# Fitting a minibinder to a nucleotidyltransferase surface

How do you cover an exposed greasy patch when charged side chains crowd around it? A binder has to shield the hydrocarbon from water while giving nearby charges acceptable partners. That is the problem posed by our target, a nucleotidyltransferase domain-containing protein from Candidatus Nanohalobium constans.

The target sequence: MSELPHRKAFEQFAEQAQKELGDSLDKLFLYGSVACDQQTEQSDVDILAVVEVTDQKEKLRDIAFEIGIQYGISFSPIVKTEKEYEEMKNTVYGREVRSTGELYV

Our starting minibinder, 66 residues long: NHLFVKLIIRLMYEQVFKFKGGKISKEEAIANIKELKEIGLKNANPSDRKKILRAYSKFIRYLERQ

Structure prediction before any mutation:
Amino acid sequence: MSELPHRKAFEQFAEQAQKELGDSLDKLFLYGSVACDQQTEQSDVDILAVVEVTDQKEKLRDIAFEIGIQYGISFSPIVKTEKEYEEMKNTVYGREVRSTGELYV
Amino acid sequence: NHLFVKLIIRLMYEQVFKFKGGKISKEEAIANIKELKEIGLKNANPSDRKKILRAYSKFIRYLERQ
């Protein structure tokens, strides 16, 4: 039985994001249904990415869009600067992503 | 709210996928995405408006290149 494409799409996103941003990509989390292996065909790929500077946010959003179109699935990227991440990492949302998500960078 | 914005954007993706699958024309996909944008903006706070407009621009630009 074919697997749903969400994890493969995330892996392609992660590879391209690391290639294009290099050291500017500080953290990359996969979370939500895909991280828990509970995705359906209609599931989004939920991502929290942390970048060094605001200028890199749109680059990540563009990569997510392109990969989503390529794989026929929807991406839902949330992109924060390092400062914004420090401000939110210990909120309920931030703790949920860190405890249940998968860190790739 | 953010669940509503995610739904709007997912529906925009679905128009592109229907176009790529031959189920609707490019012009129909563009028209539907414009309607989805208007629905999303109707009750959106400033942050949600920005998210919807960013997504809208990417979808339209993609379709116009096809």
């Amino acid at each position: 039985m074919s697997e749903l494409p969400h994890r493969k799409a995330f892996e392609q996103f992660a590879e391209q994001a690391q290639k294009e941003l290099g050291d500017s990509l500080d953290k990359l989390f996969l979370y939500g249904s895909v991280a828990c292996d509970q995705q359906t065909e209609q599931s989004d790929v939920d991502i929290l990415a942390v970048v060094e500077v605001t200028d890199q946010k749109e680059k990540l959003r563009d990569i997510a869009f392109e990969i989503g179109i390529q794989y026929g699935i929807s991406f839902s990227p949330i992109v924060k600067t390092e400062k914004e991440y420090e401000e939110m990492k210990n909120t309920v949302y931030g703790r949920e992503v860190r405890s249940t998500g998968e860190l790739y960078v | 709210n953010h669940l509503f914005v995610k739904l709007i954007i997912r529906l925009m993706y679905e128009q592109v996928f229907k176009f790529k699958g031959g189920k609707i024309s490019k012009e129909e996909a563009i028209a539907n995405i414009k309607e989805l944008k208007e629905i999303g903006l109707k009750n959106a706070n400033p942050s949600d408006r920005k998210k919807i407009l960013r997504a809208y621009s990417k979808f339209i630009r993609y379709l116009e290149r096809q």

Every structure and binding verdict here comes from prediction, and none from measurement. Each trial alters the best design so far, the incumbent, and is judged against it.

## Glutamate in place of Arg54, leucine in place of Lys58

We begin on the binder's third helix. Arg54 lies against the target's like-charged Arg61. Lys58 forms salt bridges with the target's Glu58 and Asp62 and touches its Arg61 and Phe65.

The variant is expected to be a much weaker binder. Glu54 pairs with the target's Arg61, but Leu58 keeps only Phe65. One new salt bridge may not repay the two lost.

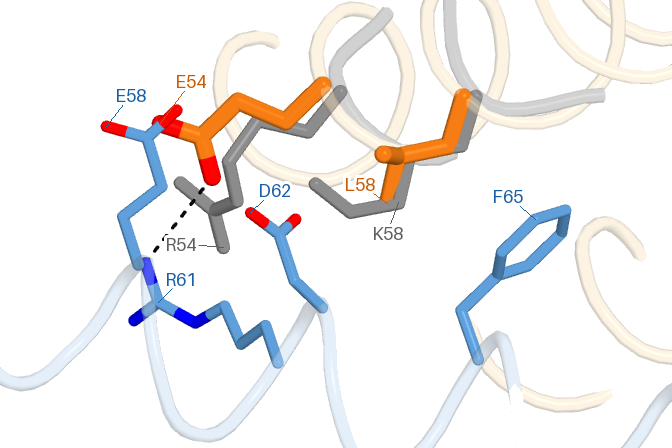
Leucine at 58 and glutamate at 54 (orange, with the old side chains gray) by the target's Glu58, Arg61, Asp62 and Phe65 (blue). Dashes in these pictures mark polar contacts in a single prediction; the discussion ignores those that don't recur across predictions.

## Glutamate in place of Val16, leucine in place of Lys20

On the first helix, Val16 rests on the target's Ile69, and Lys20 hydrogen-bonds to that residue's backbone.

We expect a weaker binder. The pose shifts: Glu16 meets the target's Thr91, Val92 and Tyr93, and Leu20 its Met88. Disrupting both contacts with Ile69 plausibly unsettles the original arrangement.

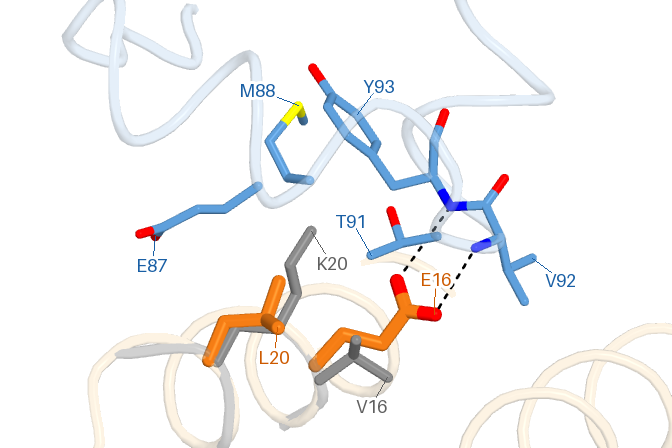
Glutamate at 16 and leucine at 20 near the target's Met88, Thr91, Val92 and Tyr93, with the old binder laid onto the new pose.

## Arginine in place of Tyr13, leucine in place of Tyr62

The binder's Tyr13 covers the target's Phe65, Gly68, Ile69 and Ser74, while Tyr62 shares Phe65 and Ile69.

A far weaker binder is expected, with no reliable pose. Removing both rings probably leaves the hydrophobic patch poorly covered.

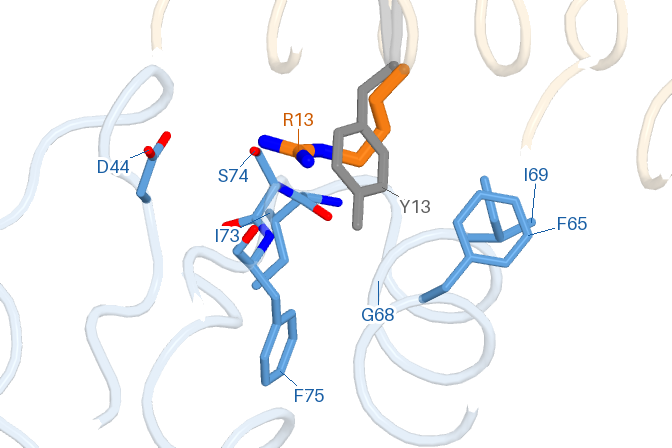
Arginine at 13, superimposed on the earlier pose, near the target's Phe65, Gly68, Ile69 and Ser74.

## Threonine in place of Lys58

Now the binder's Lys58, partner of the target's Glu58 and Asp62, changes alone.

This design is expected to be a weaker binder. Thr58 touches only the target's Phe65, although Lys20 gains packing on its Ile69. Threonine is short and neutral, so the missing salt bridges are the likely cost.

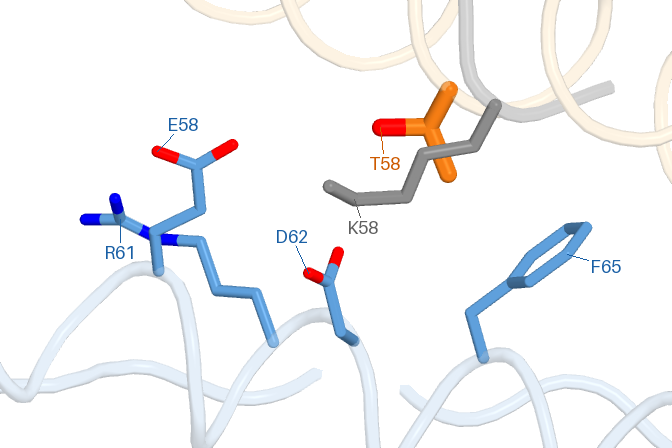
Threonine at 58 beside the target's Glu58, Arg61, Asp62 and Phe65.

## Glutamate in place of Lys6, lysine in place of Tyr13

The binder's Lys6 pairs with the target's Asp44 and Asp46 and touches its Ser76. Tyr13 lies on the hydrophobic patch.

The expectation is a much weaker binder, and no convincing pose emerges. An acid facing acids and a charge facing hydrocarbon could each be responsible.

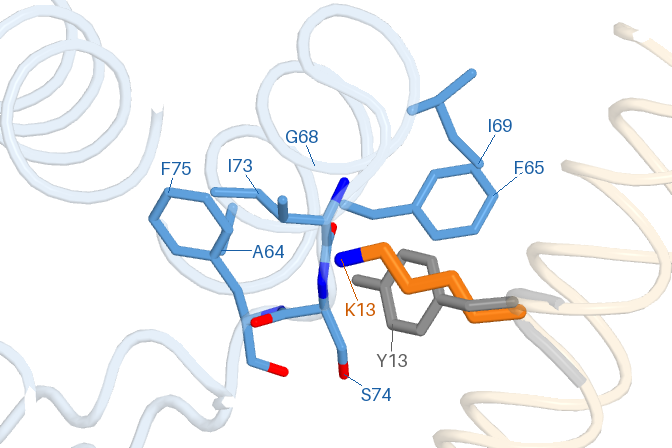
Lysine at 13, overlaid on the earlier pose, near the target's Phe65, Gly68, Ile69 and Ser74.

## Asparagine in place of Tyr62

The binder's Tyr62 presses against the target's Phe65 and Ile69.

This single substitution is expected to give a far weaker binder, with no dependable placement. A small polar amide presumably cannot bury those side chains as a ring does.

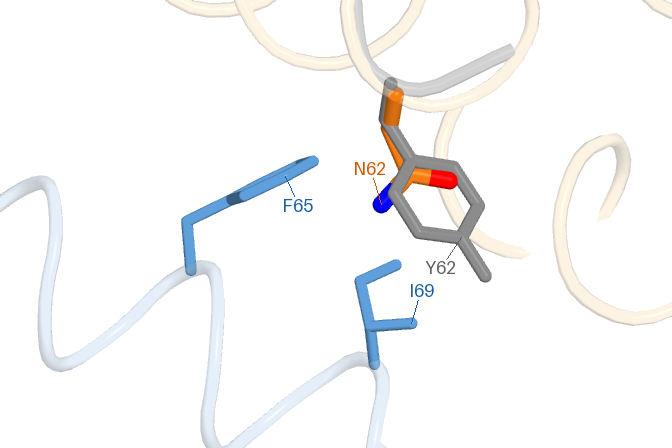
Asparagine at 62, set onto the earlier pose, by the target's Phe65 and Ile69.

## Aspartate in place of Tyr13, leucine in place of Phe59

Both of these binder rings touch the target's Phe65, and Tyr13 extends to its Gly68, Ile69 and Ser74.

We expect a much weaker binder, and the pose is uncertain. Burying aspartate is costly and leucine offers less surface, but we cannot separate their effects.

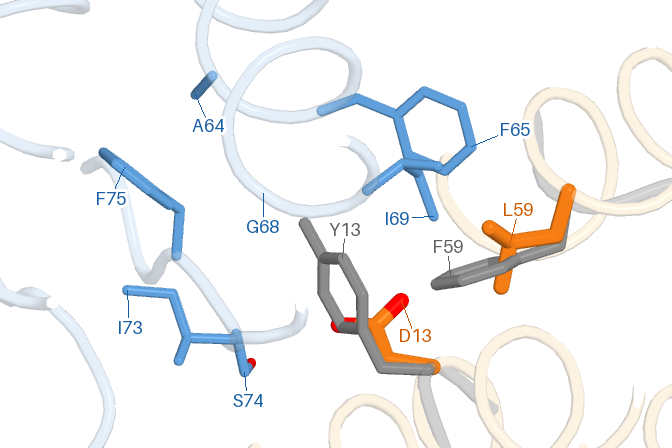
Aspartate at 13 and leucine at 59, overlaid on the earlier pose, around the target's Phe65, Gly68 and Ile69.

## Tyrosine in place of His2, tryptophan in place of Tyr62

The binder's His2 has no consistent contact with the target. Tyr62 sits on the target's Phe65 and Ile69.

The result is expected to be a stronger binder, and it becomes the incumbent, carrying both substitutions forward. Tyr2 reaches the target's Ile78, and Trp62 retains Phe65 and Ile69. The added contact, the broader ring or both may account for the gain.

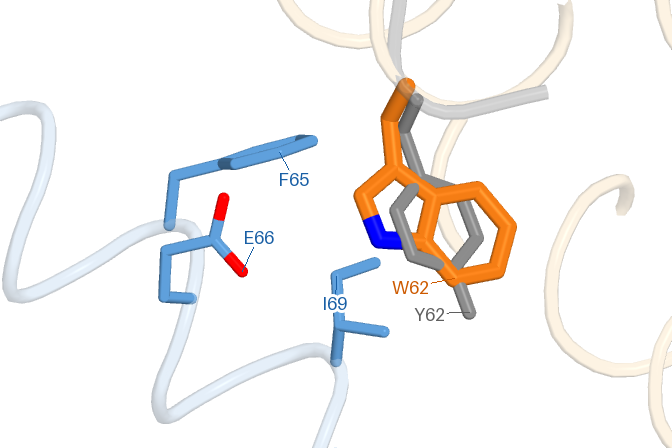
Tryptophan at 62 beside the target's Phe65, Glu66 and Ile69.

## Arginine in place of Tyr2, lysine in place of Tyr13

In this incumbent, Tyr2 touches the target's Ile78, and Tyr13 its Gly68, Ile69 and Ser74.

A far weaker binder is expected, without a trustworthy pose. Both substitutions put charge where a ring met nonpolar surface, and either could hurt.

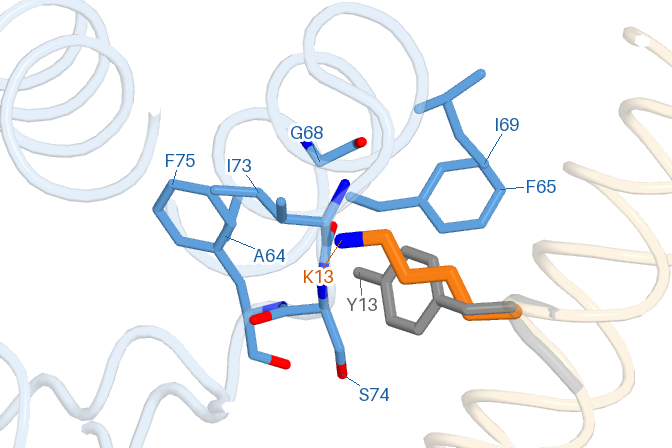
Lysine at 13, superimposed on the earlier pose, near the target's Gly68, Ile69 and Ser74.

## Arginine in place of Lys58

The binder's Lys58 still bridges the target's Glu58 and Asp62 and lies along its Arg61 and Phe65.

The variant is expected to be about as strong a binder, so the incumbent stays. Arg58 preserves those contacts and adds a hydrogen bond to the backbone of the target's Glu58, while Lys20 gains packing on its Ile69. Either long, positive side chain seems to serve.

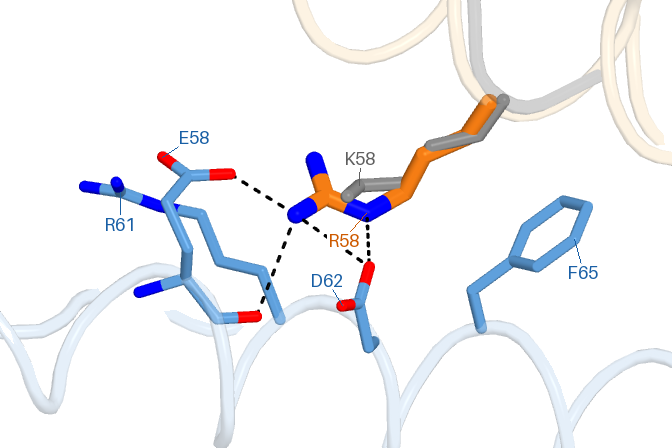
Arginine at 58 by the target's Glu58, Arg61, Asp62 and Phe65.

## Histidine in place of Lys6, glutamate in place of Trp62

The binder's Lys6 pairs with the target's Asp44 and Asp46, while Trp62 covers its Phe65 and Ile69.

Here we expect a much weaker binder, and no pose is reliable. Mostly neutral histidine probably forfeits the salt bridges, and glutamate suits a greasy surface poorly.

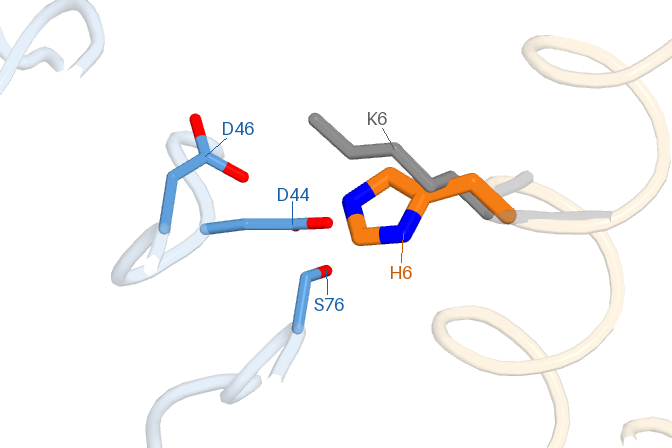
Histidine at 6, set onto the earlier pose, near the target's Asp44, Asp46 and Ser76.

## Aspartate in place of Asn45

Asn45 sits in a binder loop, with no persistent target contact.

The variant is expected to be a weaker binder. Asp45 has no steady contact either, so the contacts offer no explanation.

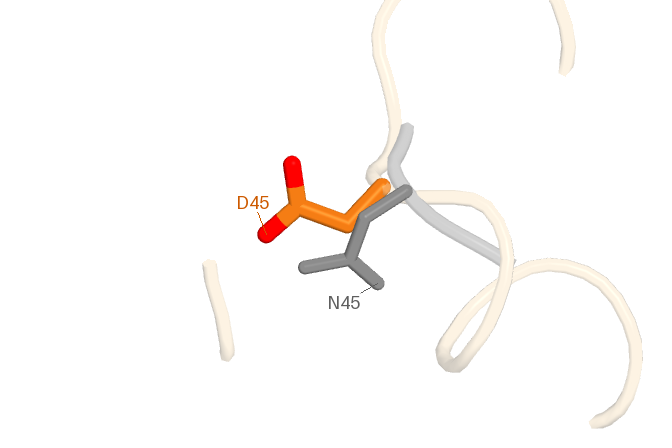
Aspartate at 45, with no target residue near enough to draw.

## Phenylalanine in place of Tyr13, methionine in place of Trp62

These binder rings share the target's Ile69, with Tyr13 also on its Gly68 and Ser74, and Trp62 on its Phe65.

The expected outcome is a far weaker binder with no settled pose. Both replacements are hydrophobic, so greasiness alone seems insufficient. The lost hydroxyl, the lost indole ring or both could matter.

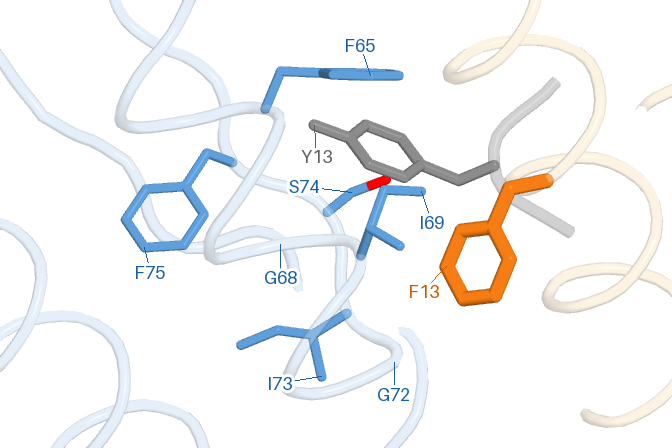
Phenylalanine at 13 near the target's Phe65, Gly68, Ile69 and Ser74.

## Isoleucine in place of Leu36

Leu36, on the binder's second helix, makes no steady target contact.

This design is expected to be a stronger binder and becomes the incumbent. Ile36 also stays off the interface, yet the binder's Tyr2 gains the target's Tyr93, Lys20 packs on Ile69, and Arg54 on Glu58, while Arg10 leaves Ser74. Altered internal packing may reposition the helices, though that is only an inference.

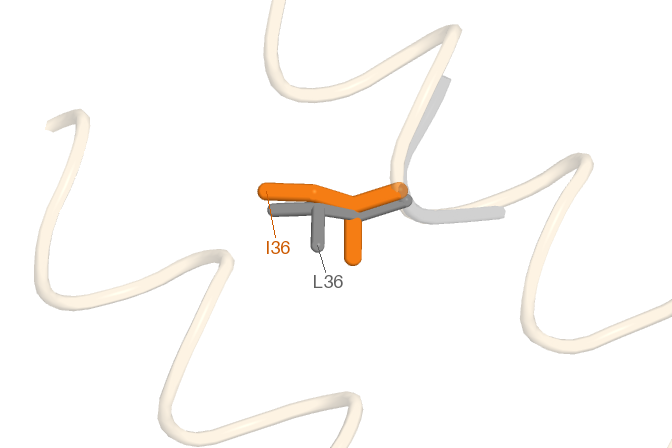
Isoleucine at 36, with no target residue close enough to show.

## Alanine in place of Trp62

The binder's Trp62 spans the target's Phe65 and Ile69.

With alanine, we expect a much weaker binder. Ala62 reaches only Phe65, and the contacts just gained by the binder's Tyr2, Lys20 and Arg54 disappear, although Lys6 gains a salt bridge to the target's Asp44. The large ring apparently helps seat the whole interface.

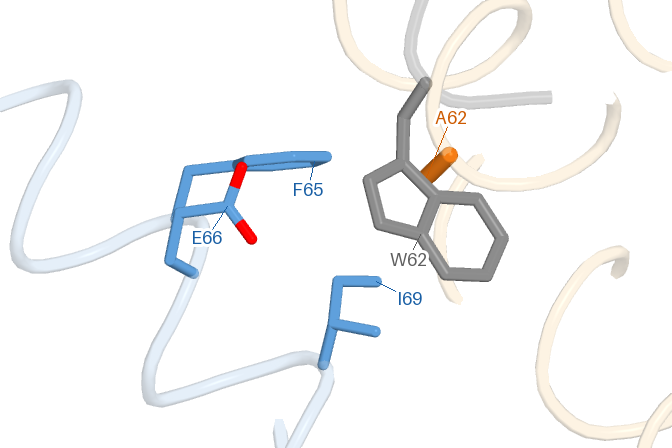
Alanine at 62 by the target's Phe65, Glu66 and Ile69.

## Arginine in place of Lys58, tyrosine in place of Phe59

These binder neighbors both touch the target's Phe65, and Lys58 also pairs with its Glu58 and Asp62.

Together they are expected to make a far weaker binder, with no credible pose. Since arginine was tolerated earlier, suspicion falls on burying a hydroxyl at 59, but that substitution is never tested alone.

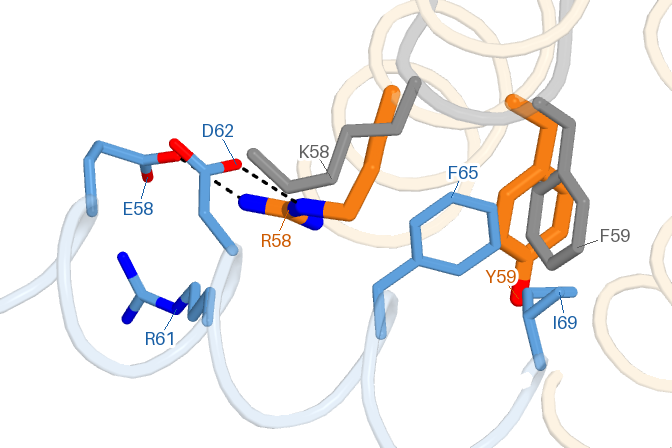
Arginine at 58 and tyrosine at 59 near the target's Glu58, Asp62, Phe65 and Ile69.

## Valine in place of Phe17, arginine in place of Lys58

The binder's Phe17 lies across the target's Ile69, Gly72 and Ile73, while Lys58 holds its usual salt bridges.

A much weaker binder is expected. Arg58 keeps the bridges, but Val17 touches only the target's Gly72. Other contacts rearrange, and the recent gains by the binder's Tyr2, Lys20 and Arg54 vanish. Losing the ring is the likelier cause, though it is not isolated.

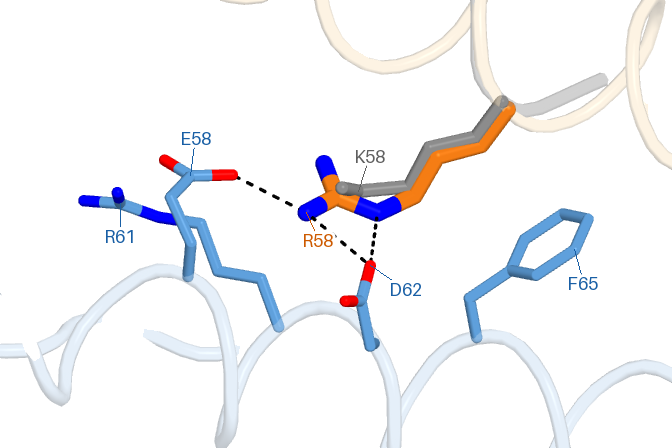
Arginine at 58 beside the target's Glu58, Arg61, Asp62 and Phe65.

## What this target wants

The best design carries tyrosine in place of His2, isoleucine in place of Leu36 and tryptophan in place of Tyr62. It is expected to be a far stronger binder than the start, and its interface is predicted with confidence.

Its sequence: NYLFVKLIIRLMYEQVFKFKGGKISKEEAIANIKEIKEIGLKNANPSDRKKILRAYSKFIRWLERQ

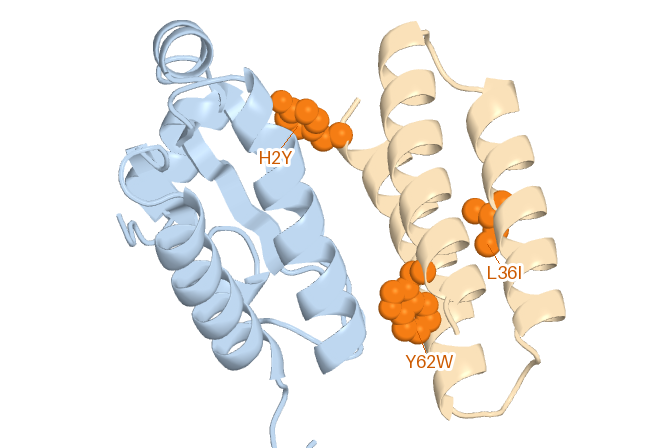
The final complex, with the target pale blue, the binder pale orange and the changed side chains as orange spheres.

The predictions favor an aromatic cover over the target's Phe65, Ile69 and their neighbors, supplied by the binder's Tyr13, Phe17, Phe59 and Trp62, with Val16 and Lys20 alongside. The evidence for a large ring is clearest at 62, as the other rings change only in combinations.

Around that cover, they favor long, positive side chains: lysine or arginine at binder position 58 for the target's Glu58 and Asp62, and Lys6 and Arg10 for its Asp46 and Asp44. At the edge, the binder's Tyr2 packs on the target's Ile78 and Tyr93 and hydrogen-bonds to its Lys80.

Avoid shrinking the central rings, putting charge on the hydrophobic patch or giving up the salt bridges. And look beyond the interface, where the predictions prefer isoleucine at binder position 36 and disfavor aspartate at 45.